# A nanobody against ribosomal protein S9

The nanobody covers a helical face of its target, where exposed hydrophobic side chains lie beside a lysine, and reaches across to the edge of a neighboring strand. The target is 30S ribosomal protein S9 from unclassified Candidatus Heimdallarchaeota, possibly a single domain of it. All structures and outcomes here come from a structural model, so they are plausible predictions that no experiment has checked.

Target sequence: MADKVFLTSGKRRTAVARARFIKSKQNSIIRINGVPINNIQPKFARIKMMEPLILLKDHYNNDLNVKIKVNGGGVVSQAEAVRIALARGLLKYLGLNEIRQIFDDYDRTMISGDVRRTESKKFGGRGARARYQKSYR

Starting nanobody: QVQLAETGGGLVQPGGARTLSCAASESISNFELMGWYRQAPGKPRELVAEIYSYGATRYGDSLKGRFTISRDNAANTVNLQMNNLAPEDTALYYCNAFVIRDGSPNTYWGQGTQVTVSS

This is the structural model for those sequences.
Amino acid sequence: MADKVFLTSGKRRTAVARARFIKSKQNSIIRINGVPINNIQPKFARIKMMEPLILLKDHYNNDLNVKIKVNGGGVVSQAEAVRIALARGLLKYLGLNEIRQIFDDYDRTMISGDVRRTESKKFGGRGARARYQKSYR
Amino acid sequence: QVQLAETGGGLVQPGGARTLSCAASESISNFELMGWYRQAPGKPRELVAEIYSYGATRYGDSLKGRFTISRDNAANTVNLQMNNLAPEDTALYYCNAFVIRDGSPNTYWGQGTQVTVSS
């Protein structure tokens, strides 16, 4: 009965999303910056944001009121930041290892966010690229 | 309150083909996902095929290549073409829709149509 309010965040480049989750029996609406998630524009951003809901359609019973605020970055980065915050919240709420597996199988960055380093350029730098081409030609 | 109505079930010979159709009580152009599931007696319900609003499709692991899902926005239907049917395909086939409306996700199911493949 007394389910607590909980928060998650998501970040992609300079975009930061903060999500607030409240259990609700009647008004389980998901809003991004005040806009219902299915009304988000453009279409590609809307689809990206909705991915956690689609993936968990058989697990999530639509009993959370979710308010997400996102700032910074461009449209793509904001959509990815929102997706991360929403996915983390659903995982935290449902608590099943199965849920993490579903997300990881679809896209490992869904939970981990912008984790594979802003420094990934260093791994794919000139030296590494040269060795890679030489080794695999 | 979306209503889904399946048609096209019935008795089919092994190796035969059949098309199932799912009609929705309202326009499907804004539905996020529609699809087909099936349930054989004593088994859990399983995904057969689904089609996203943007046209992408996904199939159950063992069904790819024999079954094809399509949507017809003008006819307001989602169709499942089933080819080379085997007794293992005998099941109650359900239409399903996933719709986000006013920020709220909803899942709708049809009543199902029986497909029986007899030798």
């Amino acid at each position: 009965m007394a389910d607590k309010v909980f928060l998650t965040s998501g970040k992609r480049r300079t975009a930061v999303a903060r999500a607030r989750f409240i259990k609700s029996k009647q008004n389980s609406i998901i809003r991004i910056n005040g806009v219902p998630i299915n009304n988000i524009q453009p279409k590609f951003a809307r689809i990206k944001m909705m991915e956690p809901l689609i993936l968990l359609k058989d697990h999530y019973n639509n009993d959370l009121n979710v308010k997400i605020k996102v700032n910074g970055g461009g449209v793509v980065s904001q959509a990815e930041a929102v997706r991360i915050a929403l996915a983390r919240g659903l995982l935290k709420y449902l608590g099943l290892n199965e849920i993490r597996q579903i997300f990881d199988d679809y896209d490992r960055t869904m939970i981990s966010g912008d984790v594979r380093r802003t420094e990934s350029k260093k791994f794919g730098g000139r030296g590494a690229r040269a060795r890679y081409q030489k080794s695999y030609r | 309150q979306v209503q889904l109505a399946e048609t096209g079930g019935g008795l089919v010979q092994p190796g035969g083909a059949r098309t199932l159709s799912c009609a929705a009580s309202e326009s499907i152009s804004n539905f996020e996902l529609m699809g087909w599931y099936r349930q054989a007696p004593g088994k859990p319900r399983e995904l057969v095929a689904e089609i996203y609003s943007y046209g992408a499709t996904r199939y159950g692991d063992s069904l790819k290549g024999r079954f094809t899902i399509s949507r017809d926005n003008a006819a307001n239907t989602v169709n499942l073409q089933m080819n080379n049917l085997a007794p293992e395909d005998t099941a109650l086939y359900y239409c399903n829709a996933f719709v986000i409306r006013d920020g709220s996700p909803n899942t709708y199911w049809g009543q199902g149509t029986q497909v029986t493949v007899s030798s």

Residues are numbered sequentially along each chain, not by an antibody scheme. Replacements always refer to the binder, and each variant is built on and compared with the best design so far, called the template.

## The strand edge and the target's lysine

The first variant is E50D/G103R. In CDR2, E50 only grazes target K57, while G103 in CDR3 hydrogen-bonds through its backbone to the backbone of target I30 and to target N38. Predicted affinity is far lower, and the model finds no convincing way to seat the binder. A glycine this close to the target may leave little room for arginine, though either replacement could contribute.

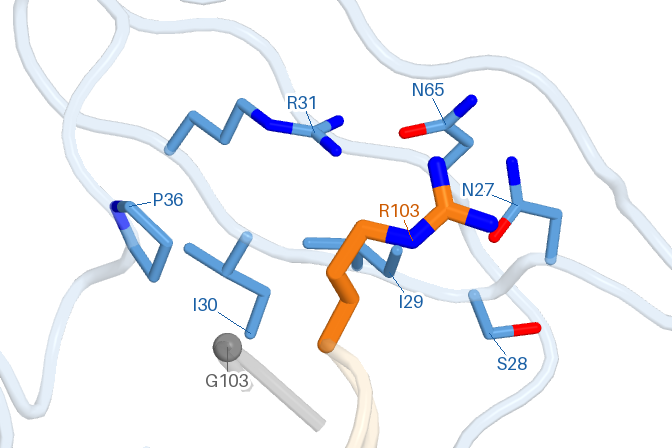
G103R overlaid on the template's pose near target I29, I30 and R31, with the old residue gray, the new one orange and the target blue. Throughout, dashed lines are the polar contacts of just the one model drawn; only those that persist from model to model count as bonds in the text.

L33F/P105I changes L33 in CDR1, which rests against target K57, and P105 in CDR3, which lies on target I30, L53 and N62. This variant is predicted to bind much worse. No reliable complex emerges. Phenylalanine may crowd the interface, or losing proline's ring may loosen CDR3.

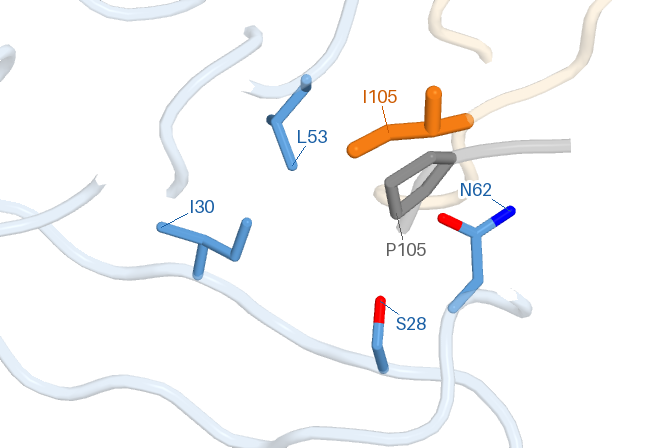
P105I beside target S28, I30, L53 and N62.

E50D/D102S again shortens the acid near target K57 and also replaces D102, a CDR3 residue that brushes target I29, P36 and N38. The pair is predicted to improve binding and becomes the template. The backbone of S102 now hydrogen-bonds to target N38, and binder E32 adds target I54 to its packing against M50. D50 still hardly reaches the lysine. A slightly closer fit may be responsible, but neither replacement can be credited alone. E50D is evidently tolerable here, which points toward G103R as the trouble in the first variant.

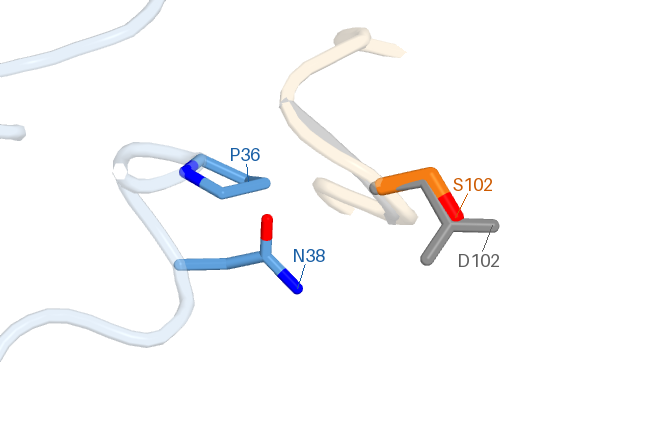
D102S near target P36 and N38, with the earlier binder overlaid on the new pose.

## CDR1 and CDR2 along the helical face

In Y54N/G55S, the binder gives up a CDR2 tyrosine that packs against target I47 and a glycine with no lasting contact. The variant underperforms badly in silico. N54 only skims target K43 and I47, and S55 finds no steady partner. Binder D50 gains a salt bridge to target K57, but binder E32 leaves target I54 and binder I100 leaves target L53. A small polar side chain is probably a poor substitute for a ring covering an isoleucine, although the serine may share the blame.

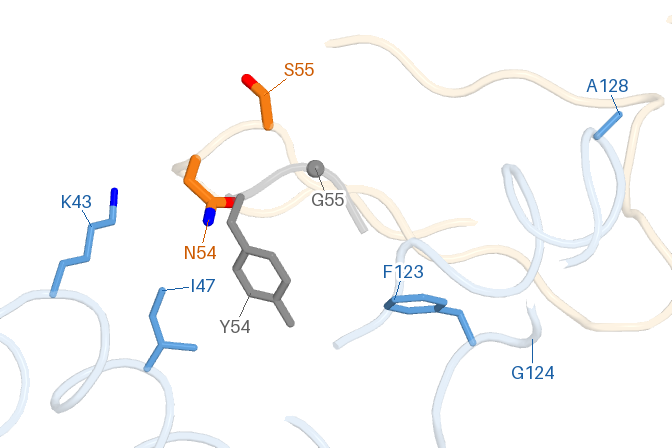
Y54N/G55S with target K43, I47, F123 and G124.

L33V, on its own, trims the leucine lying against target K57. Predicted affinity is higher, and the valine is carried forward. V33 touches both I54 and K57 of the target. Around it, binder D50 forms a salt bridge with that lysine and framework Y37 packs against target D58, although binder R58 also comes near the lysine's like charge. The shorter hydrophobic side chain seems to let the surfaces settle together.

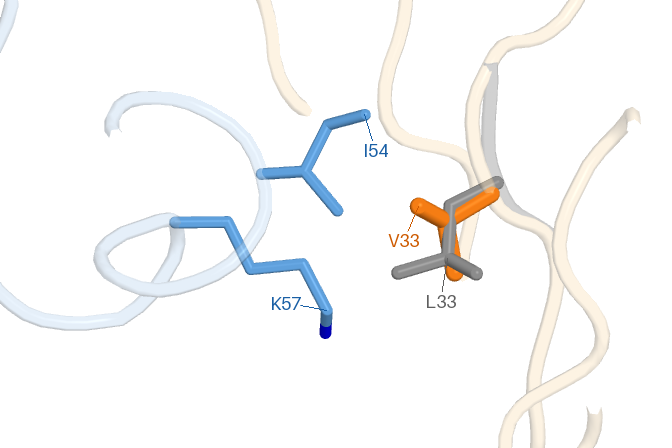
L33V next to target I54 and K57.

## CDR2 and the C-terminal tail

Y52M/S102D replaces a CDR2 tyrosine that sits on target I54 and restores aspartate at position 102, where the serine's backbone binds target N38. The combination is predicted to boost binding and takes over as the template. D102 keeps the backbone bond, so that contact does not need serine. M52 stays on target I54 and also meets Y132 in the target's C-terminal tail. Binder D50 packs against and hydrogen-bonds to Y132 too, while binder T57 pairs backbone to backbone with target Q133. Flexible methionine plausibly makes room for the tail, though it is not tested alone.

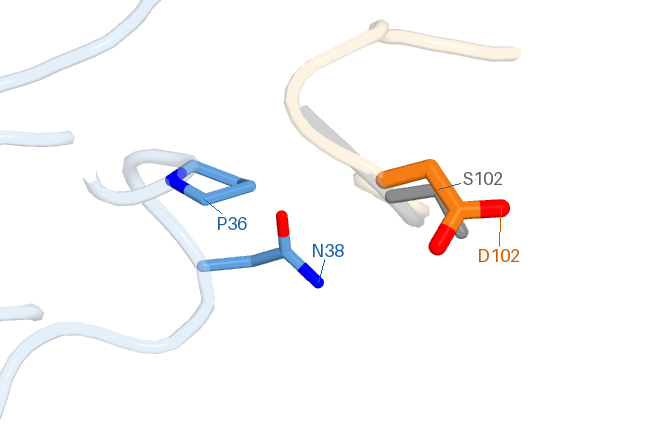
S102D near target P36 and N38, with the earlier binder overlaid on the new pose.

T57L/R101F alters that threonine, with its backbone bond to target Q133, and a CDR3 arginine that lightly touches target N38. Predicted binding is essentially unchanged, and the template stays. L57 has no steady contact, and F101 remains as peripheral as the arginine. Binder D50 loses target Y132 and binder P105 loses target I30, while binder R58 gains a hydrogen bond to the backbone of target L55. These particular tail contacts may therefore be worth little, or their loss may be offset.

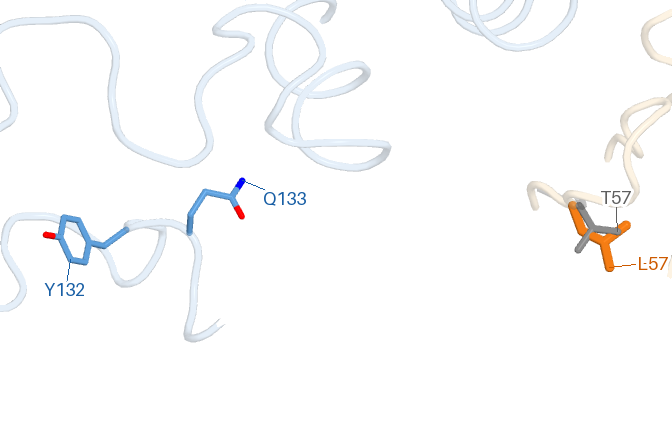
T57L alongside target Y132 and Q133.

V33E/Y54W puts an acid in place of the valine on target I54 and K57. It also enlarges binder Y54, which covers target I47 and now has a backbone hydrogen bond to target S135. The pair is predicted to impair binding severely. E33 does form a salt bridge with target K57, and W54 spreads over target I47, E51 and I54. However, binder Y37 loses its hydrogen bond to the lysine, and binder D50 lets go of target Y132. Burying a charge beside an isoleucine may cost more than the salt bridge returns, or tryptophan may be too bulky.

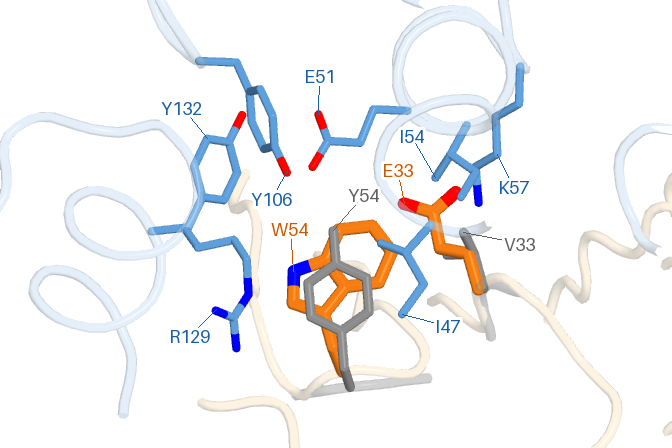
V33E/Y54W among target I47, E51, I54, K57 and Y132.

## CDR3 from the helix to the strand

F98E/I100Q makes two hydrophobic CDR3 residues polar. F98 lies across target L53, I54 and K57, and I100 packs against target N38, M50 and L53, with a backbone bond to N38. Predicted affinity is much lower, and the model cannot place the binder with confidence. The likely cause is that an acid and an amide cover this greasy patch poorly and are costly to strip of water.

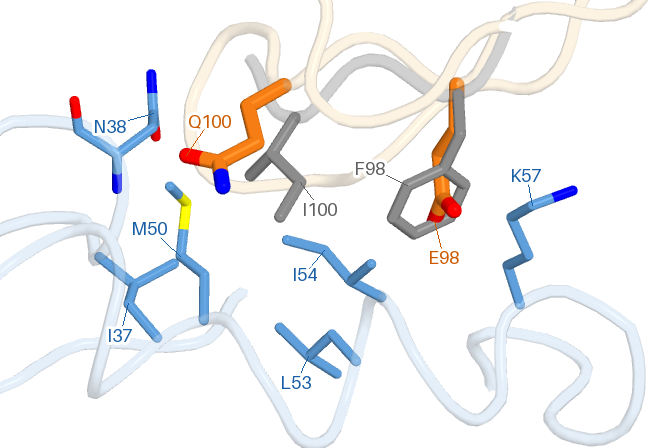
F98E/I100Q overlaid on the template's pose near target N38, M50, L53, I54 and K57.

G103D changes only the glycine whose backbone binds target I30 and N38. It is predicted to bind far worse, with no dependable binding arrangement. This time the effect belongs to position 103 alone. The loop probably needs glycine's small size or its unusual backbone freedom to lie properly against the strand.

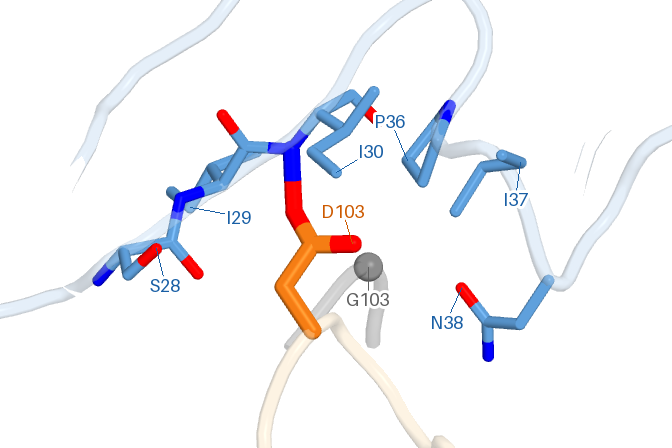
G103D near target I29, I30, P36 and N38.

G55D/D102P replaces a CDR2 glycine that grazes target S135 and the aspartate whose backbone binds target N38. The variant underperforms in silico. D55 makes no steady contact, and P102 packs against target I29 and N38 without the hydrogen bond. Binder I100 also loses N38, and binder P105 slips off target I30. Unlike serine and aspartate, proline has no backbone NH and restricts the loop's shape, which could explain the disturbance, though D55 is not cleared.

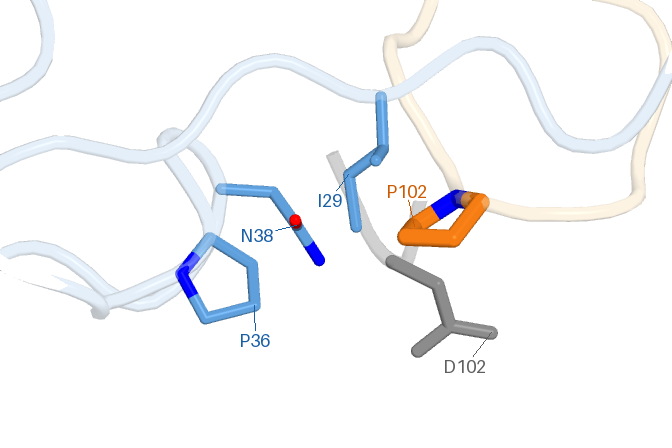
D102P beside target I29, P36 and N38.

Y54V/G103D combines a smaller side chain in place of the tyrosine on target I47 with aspartate in place of the glycine at target I30 and N38. It is predicted to diminish binding sharply. Here the model does produce a complex, in which V54 still touches target I47 but lacks the bond to S135. D103 keeps the backbone bond to target I30, packs against I29 and P36, and forms a salt bridge with R31. Yet binder residues 100, 102 and 103 all lose their bonds to target N38. This suggests that a side chain at 103 displaces the loop, and it leaves the valine's own effect unknown.

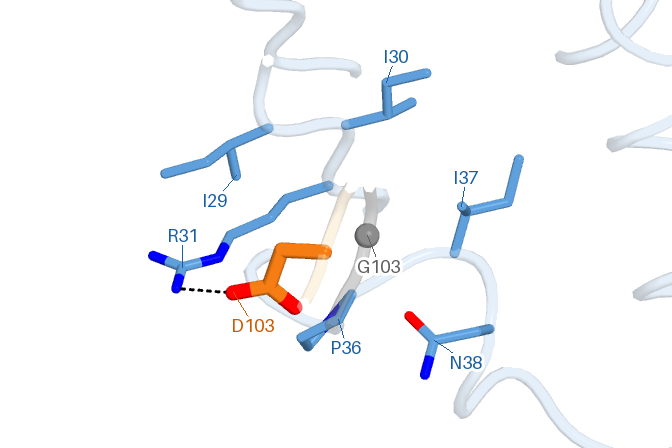
G103D among target I29, I30, R31, P36 and N38.

F98I/I100Y shrinks the residue on target L53, I54 and K57 and enlarges the one on target N38, M50 and L53. Predicted affinity is far lower, and no credible complex forms. Both new side chains can make hydrophobic contacts, so shape probably matters as well: isoleucine may leave a gap, or tyrosine may not fit.

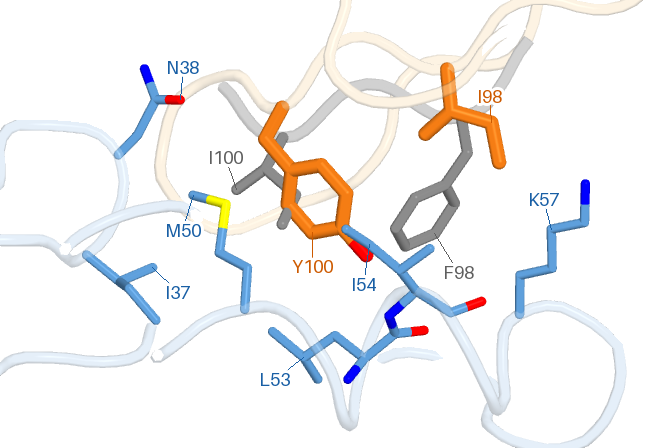
F98I/I100Y with target N38, M50, L53, I54 and K57.

M52T/F98I shortens two side chains that meet at target I54, with the methionine also touching target Y132 and the phenylalanine target L53 and K57. This variant is predicted to bind much worse. Again the binder finds no settled position. Smaller, branched residues may leave target I54 poorly covered. Every variant lacking F98 fares this way, although each carries a second replacement.

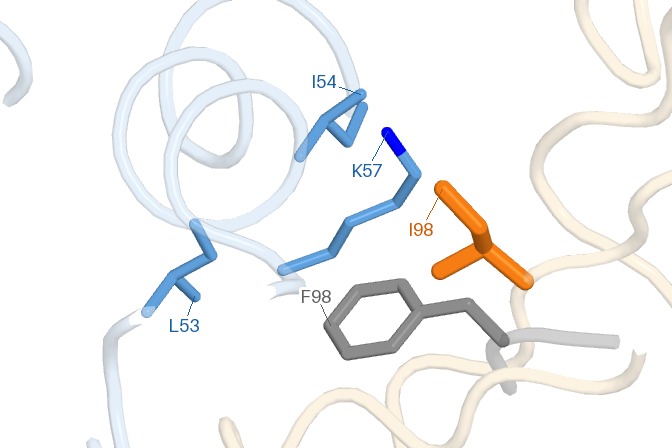
F98I against target L53, I54 and K57.

I100V removes one carbon from the isoleucine on target N38, M50 and L53. It performs about the same in silico, so the template is kept. V100 no longer reaches target L53 but retains its packing against N38 and M50 and its backbone bond to N38. That extra reach appears dispensable.

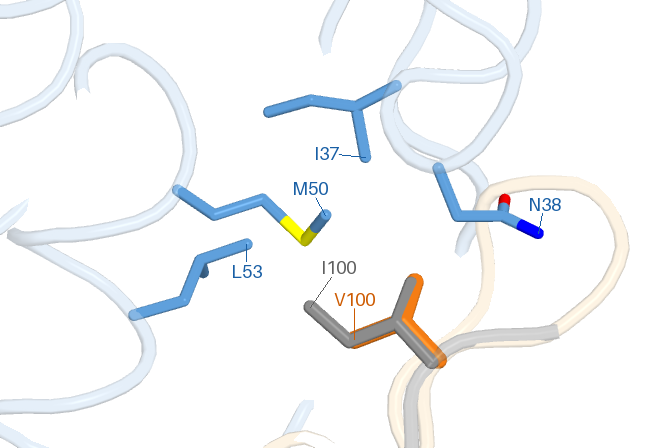
I100V near target I37, N38, M50 and L53.

## The whole interface

The best design carries L33V/E50D/Y52M, with position 102 back at its original aspartate. It is predicted to bind far better than the starting nanobody, and its interface is modelled with confidence.

Final nanobody: QVQLAETGGGLVQPGGARTLSCAASESISNFEVMGWYRQAPGKPRELVADIMSYGATRYGDSLKGRFTISRDNAANTVNLQMNNLAPEDTALYYCNAFVIRDGSPNTYWGQGTQVTVSS

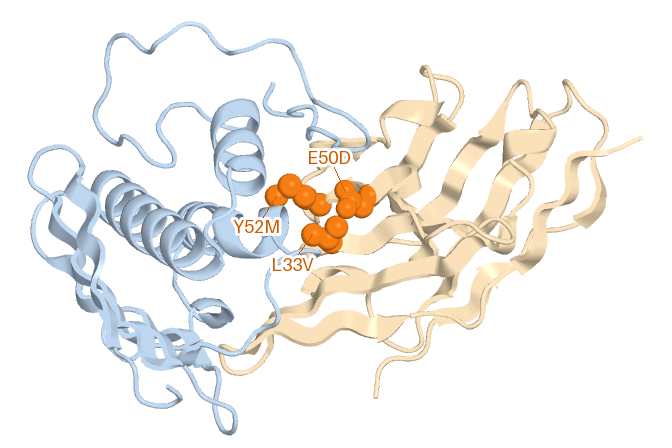
The final complex, with the target pale blue, the binder pale orange and the side chains that differ from the start as orange spheres.

The predictions favor well-fitted hydrophobic cover over target I47, M50, L53 and I54. On the binder, that means a compact valine at 33, methionine at 52, tyrosine at 54, phenylalanine at 98, and isoleucine or valine at 100. Of these, the preferences at 52, 54 and 98 rest only on paired replacements. Target K57 is well served by a salt bridge from binder D50 and a hydrogen bond from binder Y37. CDR2 also engages the tail around target Y132, though some of those contacts seem expendable.

At the strand edge, the predictions favor a CDR3 backbone that can hydrogen-bond to target I30 and N38. The clearest requirement is glycine at binder position 103, with P105 best left in place and either aspartate or serine acceptable at 102. The model argues against side chains at 103 and, less directly, against proline at 102, bulk or charge at 33, and polar residues at 98 and 100. A new salt bridge is no assurance of higher predicted affinity when the surrounding packing and hydrogen bonds are lost.